The site on 6-carboxy-5,6,7,8-tetrahydropterin synthase from Novosphingobium posed a mixed chemical problem. Its strands and a neighbouring loop exposed backbone groups and polar side chains among aliphatic ones, so a binder had to cover hydrophobic surface while replacing hydrogen bonds otherwise made to water. All structures and effects on binding were computed, not measured.

Target sequence: MTKALTGASAILQVAHTGPDGRLHGHTYEVTGWWEGEPCAVEMQARLQSWLEKFDHQSLPPRMSRAEDIGRQCMMALGCTAVDVNRPLERLYARIEP

Starting minibinder, 71 residues: SVTIDIDAKRIEDPNGRPAYIATAKVVVGGRVEHFTYVEYARHPDDPDADAREKRELMRALLREILRELAR

The two are predicted to dock like this:
């Protein structure tokens, strides 16, 4: 059985305090995936609007890890899956139910 | 062609400690890459230092971008 997932991505540029207690800057590519074939352009706009709350800022502690960002995105936007990637560093996180 | 759009902004960490975030959008041959540097403010109580510290962070970021483009 095949599934169709609609994907949309946006960039998140933030600071966070790492486990070493130091401030780090990261560029994340955040991709949401949805079942039900919603409009991709609409989902991208919702993703961008949600990310604007955190962009160009220091992340709250509950979002300090890529996996935490992904969980918050999934809960906020109803994604079936979320990728939170740092492509320049070749580091990838994927959140699935 | 190459375009670089670079900027810096004063922010705070979760404890209120001042810092700067510098960001760049780099377009090379239709490919887009984004870069982010952060540093704590060195002279947080000196308002005259703000522009200098932003500029220094943006320069550090620009050096890294140029290194990446030269690869």
């Amino acid at each position: 059985m095949t599934k169709a997932l609609t994907g949309a991505s946006a960039i998140l540029q933030v600071a966070h305090t790492g486990p070493d207690g130091r401030l780090h800057g990261h560029t994340y590519e955040v991709t949401g995936w949805w079942e039900g074939e919603p409009c991709a352009v609409e989902m991208q706009a919702r993703l961008q609007s949600w990310l604007e709350k955190f962009d160009h800022q220091s992340l709250p502690p509950r979002m300090s890890r890529a996996e935490d960002i992904g969980r918050q995105c999934m809960m906020a936007l109803g994604c079936t899956a979320v990728d939170v990637n740092r492509p320049l560093e070749r580091l990838y996180a994927r959140i699935e139910p | 062609s190459v375009t670089i759009d670079i900027d810096a902004k004063r922010i705070e960490d979760p404890n209120g400690r001042p810092a700067y975030i510098a960001t760049a959008k780099v377009v090379v041959g239709g490919r887009v890459e984004h870069f982010t540097y952060v540093e704590y403010a060195r002279h947080p109580d000196d308002p005259d230092a703000d522009a200098r510290e932003k500029r220094e962070l943006m320069r550090a970021l620009l050096r890294e971008i140029l290194r990446e483009l030269a690869r």

In the starting model, binder strand 3 made backbone hydrogen bonds from His34 to target Thr27 and from Phe35 to target Gln13. Along the same strand, Thr36 hydrogen-bonded to those target residues, while Val38 and Tyr40 rested against target Leu23. Lys9 on binder strand 1, with Ile21 and Thr23 on strand 2, engaged target His56. Each step mutated the running best, initially this binder.

## Step 1: position 33

Predicted affinity rose with p.Glu33Leu, which was carried forward. Both glutamate and leucine at this strand 3 position only grazed target Leu88, and binder His34 lost its packing against target Gln13. An uncharged side chain may have suited the hydrophobic neighbour, but the contacts did not explain the gain.

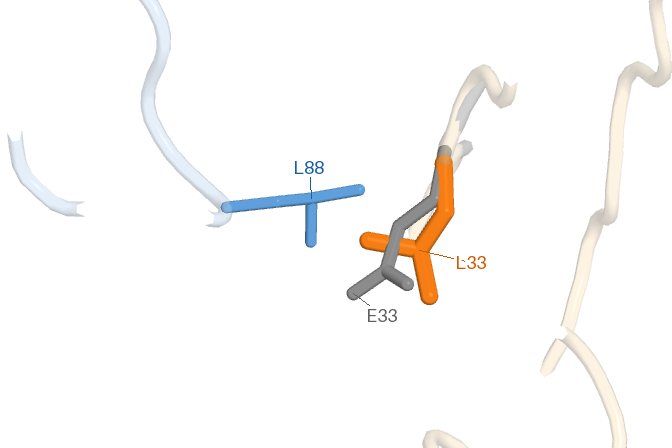
p.Glu33Leu beside target Leu88, with the old side chain gray, the new one orange and the target blue. In every panel, a dashed line is a polar contact in that particular model; some don't hold up in repeat predictions, and the text doesn't count them.

## Step 2: positions 12 and 21

The p.Glu12Lys/p.Ile21Val variant greatly underperformed the running best in silico. Shortening residue 21 preserved contact with target His56 but removed that with target Val14, and binder Lys9 lost its hydrogen bond to the His56 backbone. Residue 12 still only skimmed target Ser58. Reduced hydrophobic coverage was a plausible cause, although the charge reversal could have contributed.

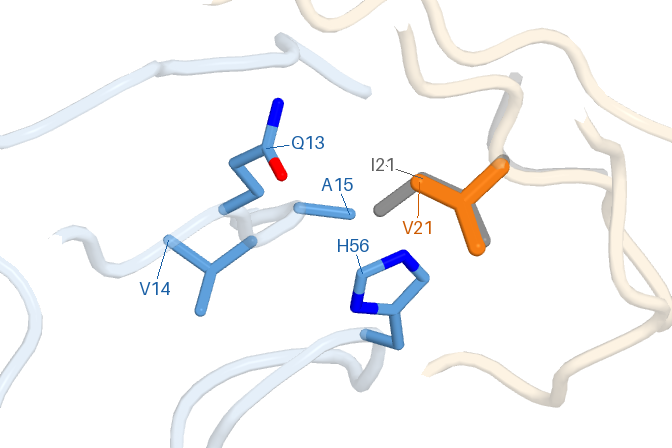
p.Ile21Val with target Gln13, Val14, Ala15 and His56.

## Step 3: positions 34, 38 and 40

Together, p.His34Ala/p.Val38Thr/p.Tyr40Arg were predicted to diminish binding. Binder Ala34 kept the backbone hydrogen bond but gave up histidine's packing against target Ile11 and Thr27. Thr38 and Arg40 gained hydrogen bonds to the backbones of target Gly25 and Gly21, respectively. These apparently did not repay the lost packing or the cost of burying polar groups.

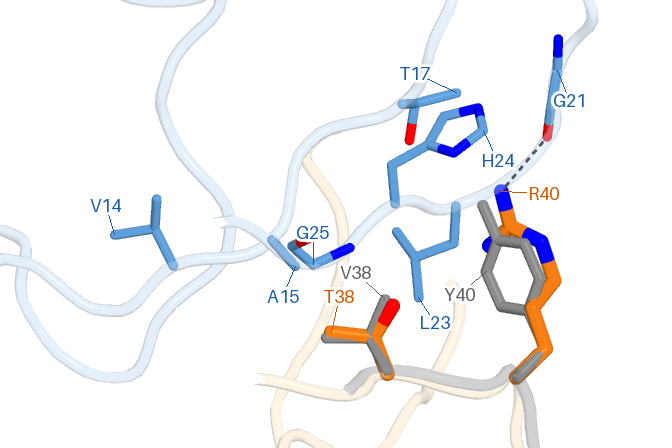
p.Val38Thr/p.Tyr40Arg near target Ala15, Gly21, Leu23 and Gly25.

## Step 4: positions 12, 19 and 71

With p.Glu12Leu/p.Ala19Arg/p.Arg71Asp, predicted affinity fell sharply, and the binder could not be placed reliably. Glu12 and Ala19 had lain at the margin, by target Ser58 and Leu23, while the terminal Arg71 had been near target Arg90. Any relief of that charge repulsion was presumably outweighed, but no single mutation could be blamed.

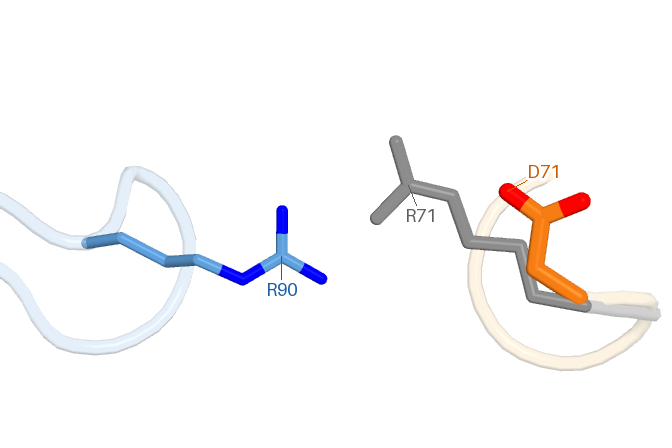
p.Arg71Asp near target Arg90, with the variant laid onto the earlier design's pose.

## Step 5: position 38

On its own, p.Val38Ile was predicted to diminish binding severely. Valine had fitted against target Ala15, Leu23, His24 and Gly25, whereas isoleucine yielded no dependable model of the complex. Both are hydrophobic and beta-branched, which suggested that this spot lacked room for an extra methylene group.

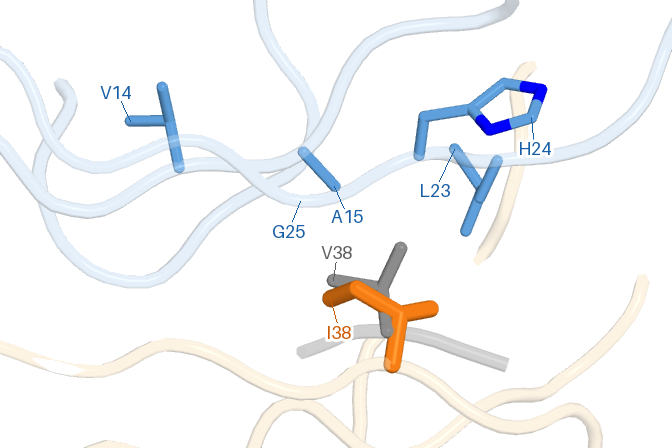
p.Val38Ile among target Val14, Ala15, Leu23, His24 and Gly25.

## Step 6: position 13

Predicted affinity was essentially unchanged by p.Asp13Pro, which was not retained. On binder strand 1, proline turned aspartate's glancing contacts with target Leu23 and Ser58 into packing, and binder Pro14 reached target Pro61. The added contact brought no evident benefit.

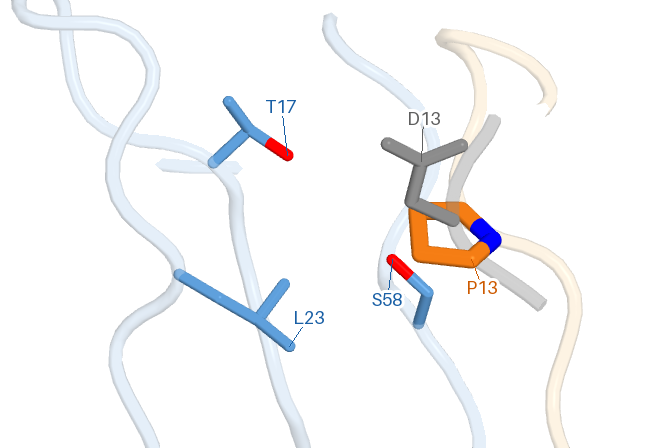
p.Asp13Pro with target Thr17, Leu23 and Ser58.

## Step 7: positions 23 and 35

The p.Thr23Glu/p.Phe35Leu pair underperformed by a wide margin in silico and left the binding mode uncertain. Binder Thr23 had packed against target Gln13 and His56, hydrogen-bonding to the latter, and Phe35 had leaned on target Leu88. Crowding by a longer, charged residue, loss of the aromatic ring, or both could have been responsible.

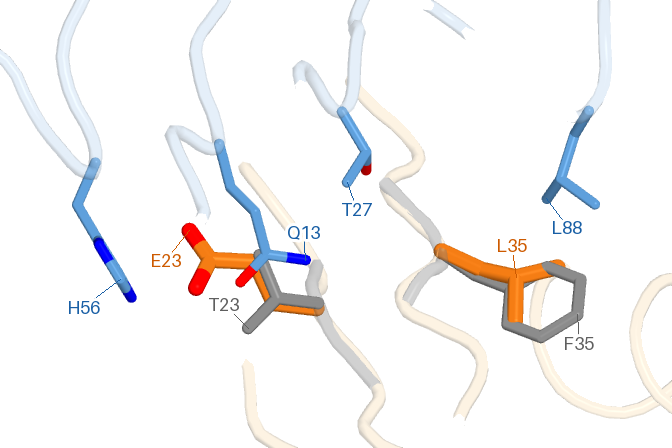
p.Thr23Glu/p.Phe35Leu with target Gln13, Thr27, His56 and Leu88.

## Step 8: positions 14 and 34

The p.Pro14Val/p.His34Tyr variant outperformed the running best in silico and replaced it. In a binder loop, Val14 packed against target Pro61, where proline had only brushed the surface, and binder Glu12 gained a backbone hydrogen bond to target Ser58. Tyr34 extended histidine's coverage of target Ile11 and Thr27 to Gln13, although binder residues 34 and 36 lost backbone hydrogen bonds to Thr27. Either the larger ring or a less constrained loop may have helped.

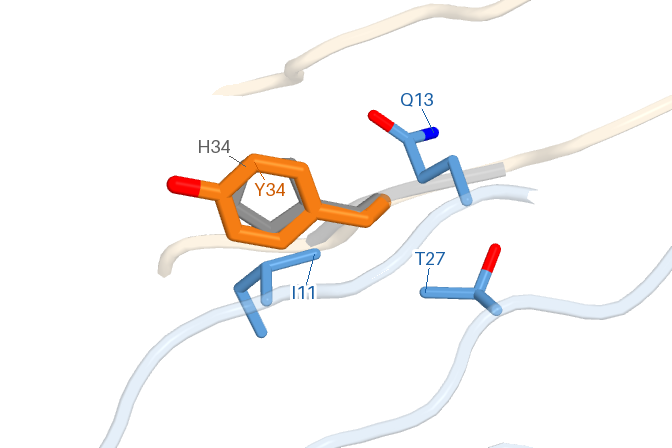
p.His34Tyr with target Ile11, Gln13 and Thr27.

## Step 9: positions 9, 13 and 39

Introducing p.Lys9Arg/p.Asp13Ser/p.Glu39Ala left predicted binding about level, so the running best stood. Binder Arg9 packed against target His56 instead of bonding to its backbone, Ser13 and Ala39 remained peripheral, and Tyr40 gained a hydrogen bond to the backbone of target Gly21. The lysine's hydrogen bond thus appeared replaceable.

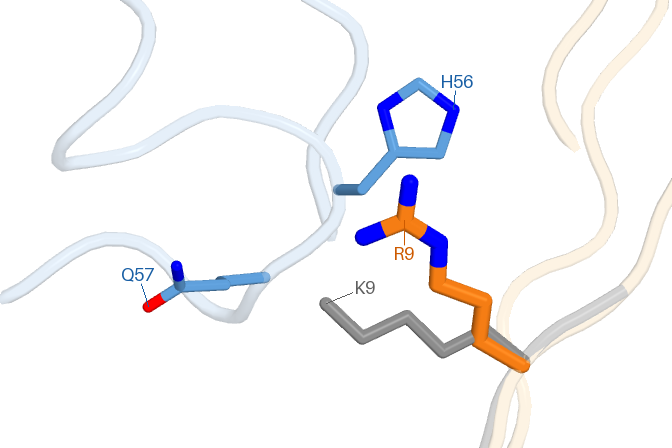
p.Lys9Arg beside target His56 and Gln57.

## Step 10: position 18

The mutation p.Pro18Ala was roughly neutral in silico and was not kept. Neither residue at this strand 2 position made steady contact with the target. The backbone hydrogen bond between binder Glu12 and target Ser58 disappeared, suggesting that it contributed little alone.

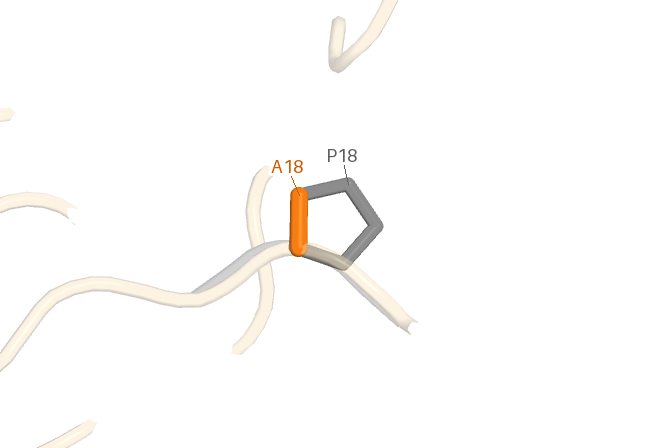
p.Pro18Ala, with no target residue close enough to be drawn.

## Step 11: positions 34 and 39

After p.Tyr34Ile/p.Glu39Tyr, predicted affinity fell steeply. Binder Ile34 still covered target Ile11, Gln13 and Thr27 and even restored the backbone bond to Thr27, while residue 39 stayed at the fringe of target Leu23. Binder Lys9 and Glu12 lost their hydrogen bonds to the target, but each loss had been tolerated separately. The contacts did not readily explain so large a drop.

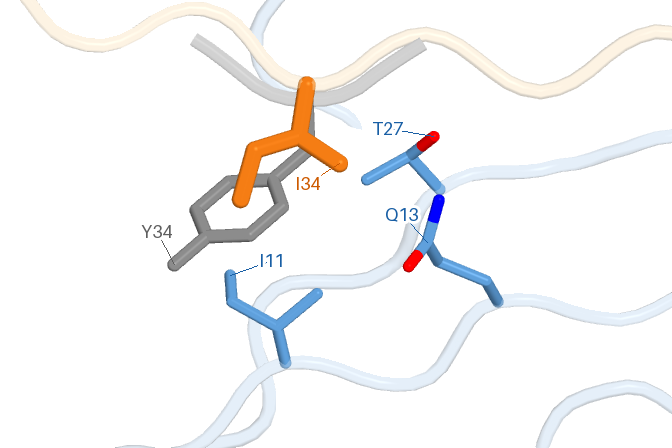
p.Tyr34Ile with target Ile11, Gln13 and Thr27.

## Step 12: positions 36 and 38

The p.Thr36Asn/p.Val38Thr variant underperformed in silico. Binder Asn36 traded threonine's hydrogen bonds with target Gln13 and Thr27 for bonds to the backbone of target Val14 and His26. Binder Thr38 bonded to the backbone of target Gly25 but lost contact with His24. As in step 3, new backbone partners may not have offset greater polarity within the interface.

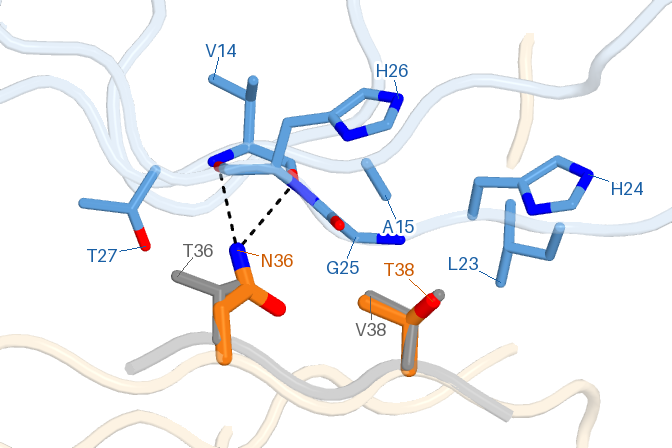
p.Thr36Asn/p.Val38Thr near target Val14, His24, Gly25, His26 and Thr27.

## Step 13: positions 21, 34 and 38

The combination p.Ile21Leu/p.Tyr34Ala/p.Val38Thr was predicted to diminish binding. Binder Leu21 kept isoleucine's partners, but Ala34 no longer packed against target Gln13 or Thr27, and Thr38 lost target Ala15. Backbone hydrogen bonds formed to target Gln13 and Thr27, yet seemingly could not substitute for side-chain fit.

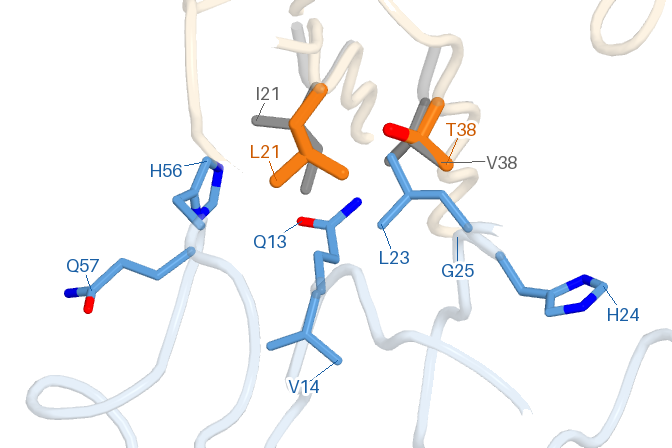
p.Ile21Leu/p.Val38Thr near target Val14, Leu23, His24, Gly25 and His56.

## Step 14: positions 12, 34 and 40

A large fall in predicted affinity followed p.Glu12Arg/p.Tyr34Pro/p.Tyr40Arg. Binder residue 34 lost contact with target Gln13, and residues 9 and 12 lost their hydrogen bonds to target His56 and Ser58. Arg40 again reached the backbone of target Gly21. Proline lacks an amide hydrogen and suits strands poorly, making it a likely but unproven cause.

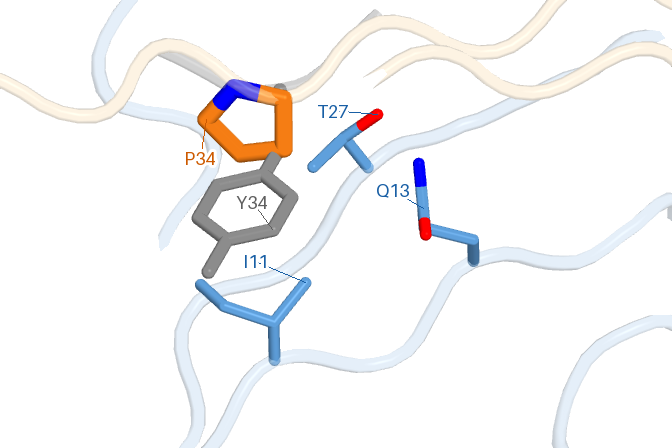
p.Tyr34Pro with target Ile11, Gln13 and Thr27.

## Step 15: positions 23, 37 and 40

The mutations p.Thr23Ser/p.Tyr37Leu/p.Tyr40His were predicted to boost binding and were carried forward. Binder Ser23 kept its hydrogen bond and packing with target His56 but released Gln13. His40 rested on target Leu23 as tyrosine had, and residue 37 made no stable target contact before or after. Binder Tyr34 exchanged packing against target Thr27 for a backbone hydrogen bond. These modest shifts did not reveal the source of the gain.

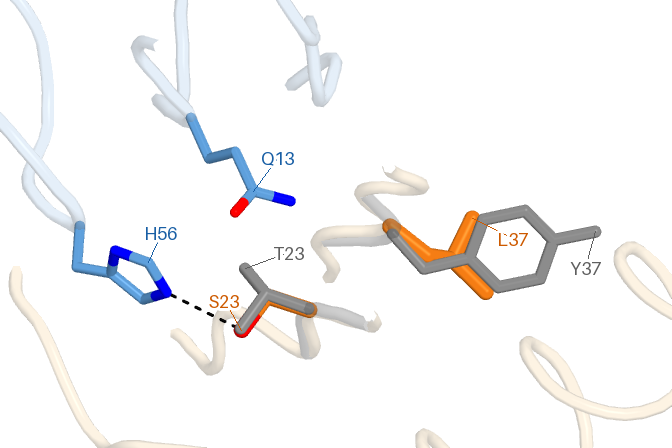
p.Thr23Ser/p.Tyr37Leu with target Gln13 and His56.

## Step 16: positions 24, 34 and 38

In silico, p.Ala24Met/p.Tyr34Leu/p.Val38Leu underperformed badly and gave no trustworthy bound structure. Ala24, on binder strand 2, had scarcely reached target Gln13, whereas Tyr34 had covered target Ile11 and Gln13, and Val38 the patch around target Gly25. Overfilling at position 38 was consistent with step 5, although the other mutations may have added to the loss.

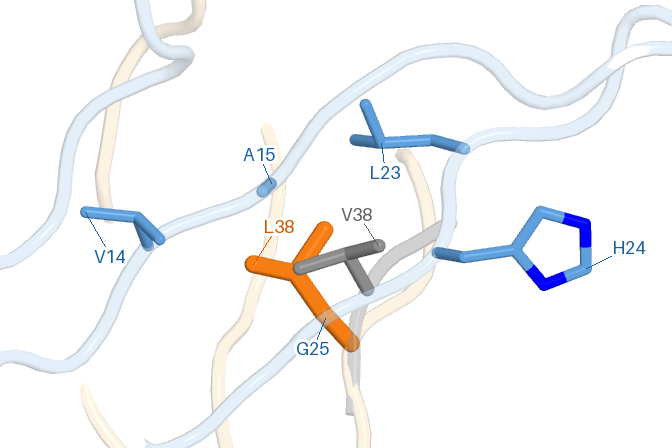
p.Val38Leu among target Val14, Ala15, Leu23, His24 and Gly25.

## The final design and the target's preferences

The best design came from step 15 and carried p.Pro14Val/p.Thr23Ser/p.Glu33Leu/p.His34Tyr/p.Tyr37Leu/p.Tyr40His. It far outperformed the starting binder in silico, with a confidently modelled interface in which Glu68, on the binder's helix, also packed against target Leu88.

Final sequence: SVTIDIDAKRIEDVNGRPAYIASAKVVVGGRVLYFTLVEHARHPDDPDADAREKRELMRALLREILRELAR

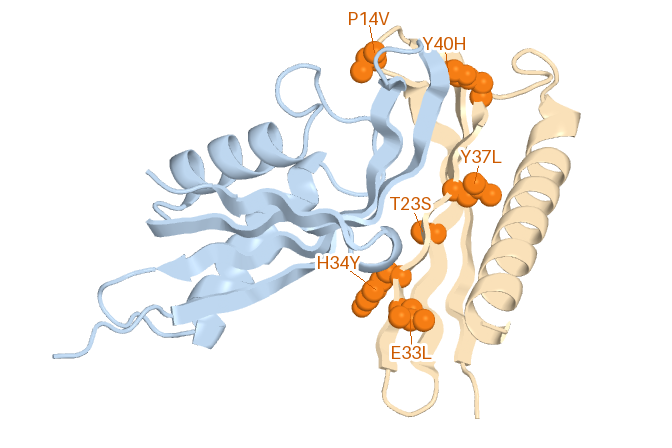
The final complex, with the target pale blue, the binder pale orange and side chains that differ from the start as orange spheres.

The predictions favored an interface built on binder strand 3, with backbone hydrogen bonds to target Gln13 and Thr27. Its preferred side chains were tyrosine at 34 over target Ile11 and Gln13, phenylalanine at 35 against target Leu88, a hydrogen-bonding threonine at 36, a compact valine at 38, and a ring at 40 on target Leu23. On strand 2, they favored a hydrophobic residue at 21 long enough to span target Val14 and His56, and a small hydroxyl-bearing residue at 23 to bond with that histidine. At the margin, leucine was preferred to glutamate at 33.

The clearest change to avoid was enlarging binder Val38. Threonine at 38, non-aromatic residues at 34, valine at 21 and glutamate at 23 also appeared only in designs predicted to bind less well, though always alongside other mutations. Overall, the predictions favored closely fitted side chains over extra hydrogen bonds gained at the expense of packing.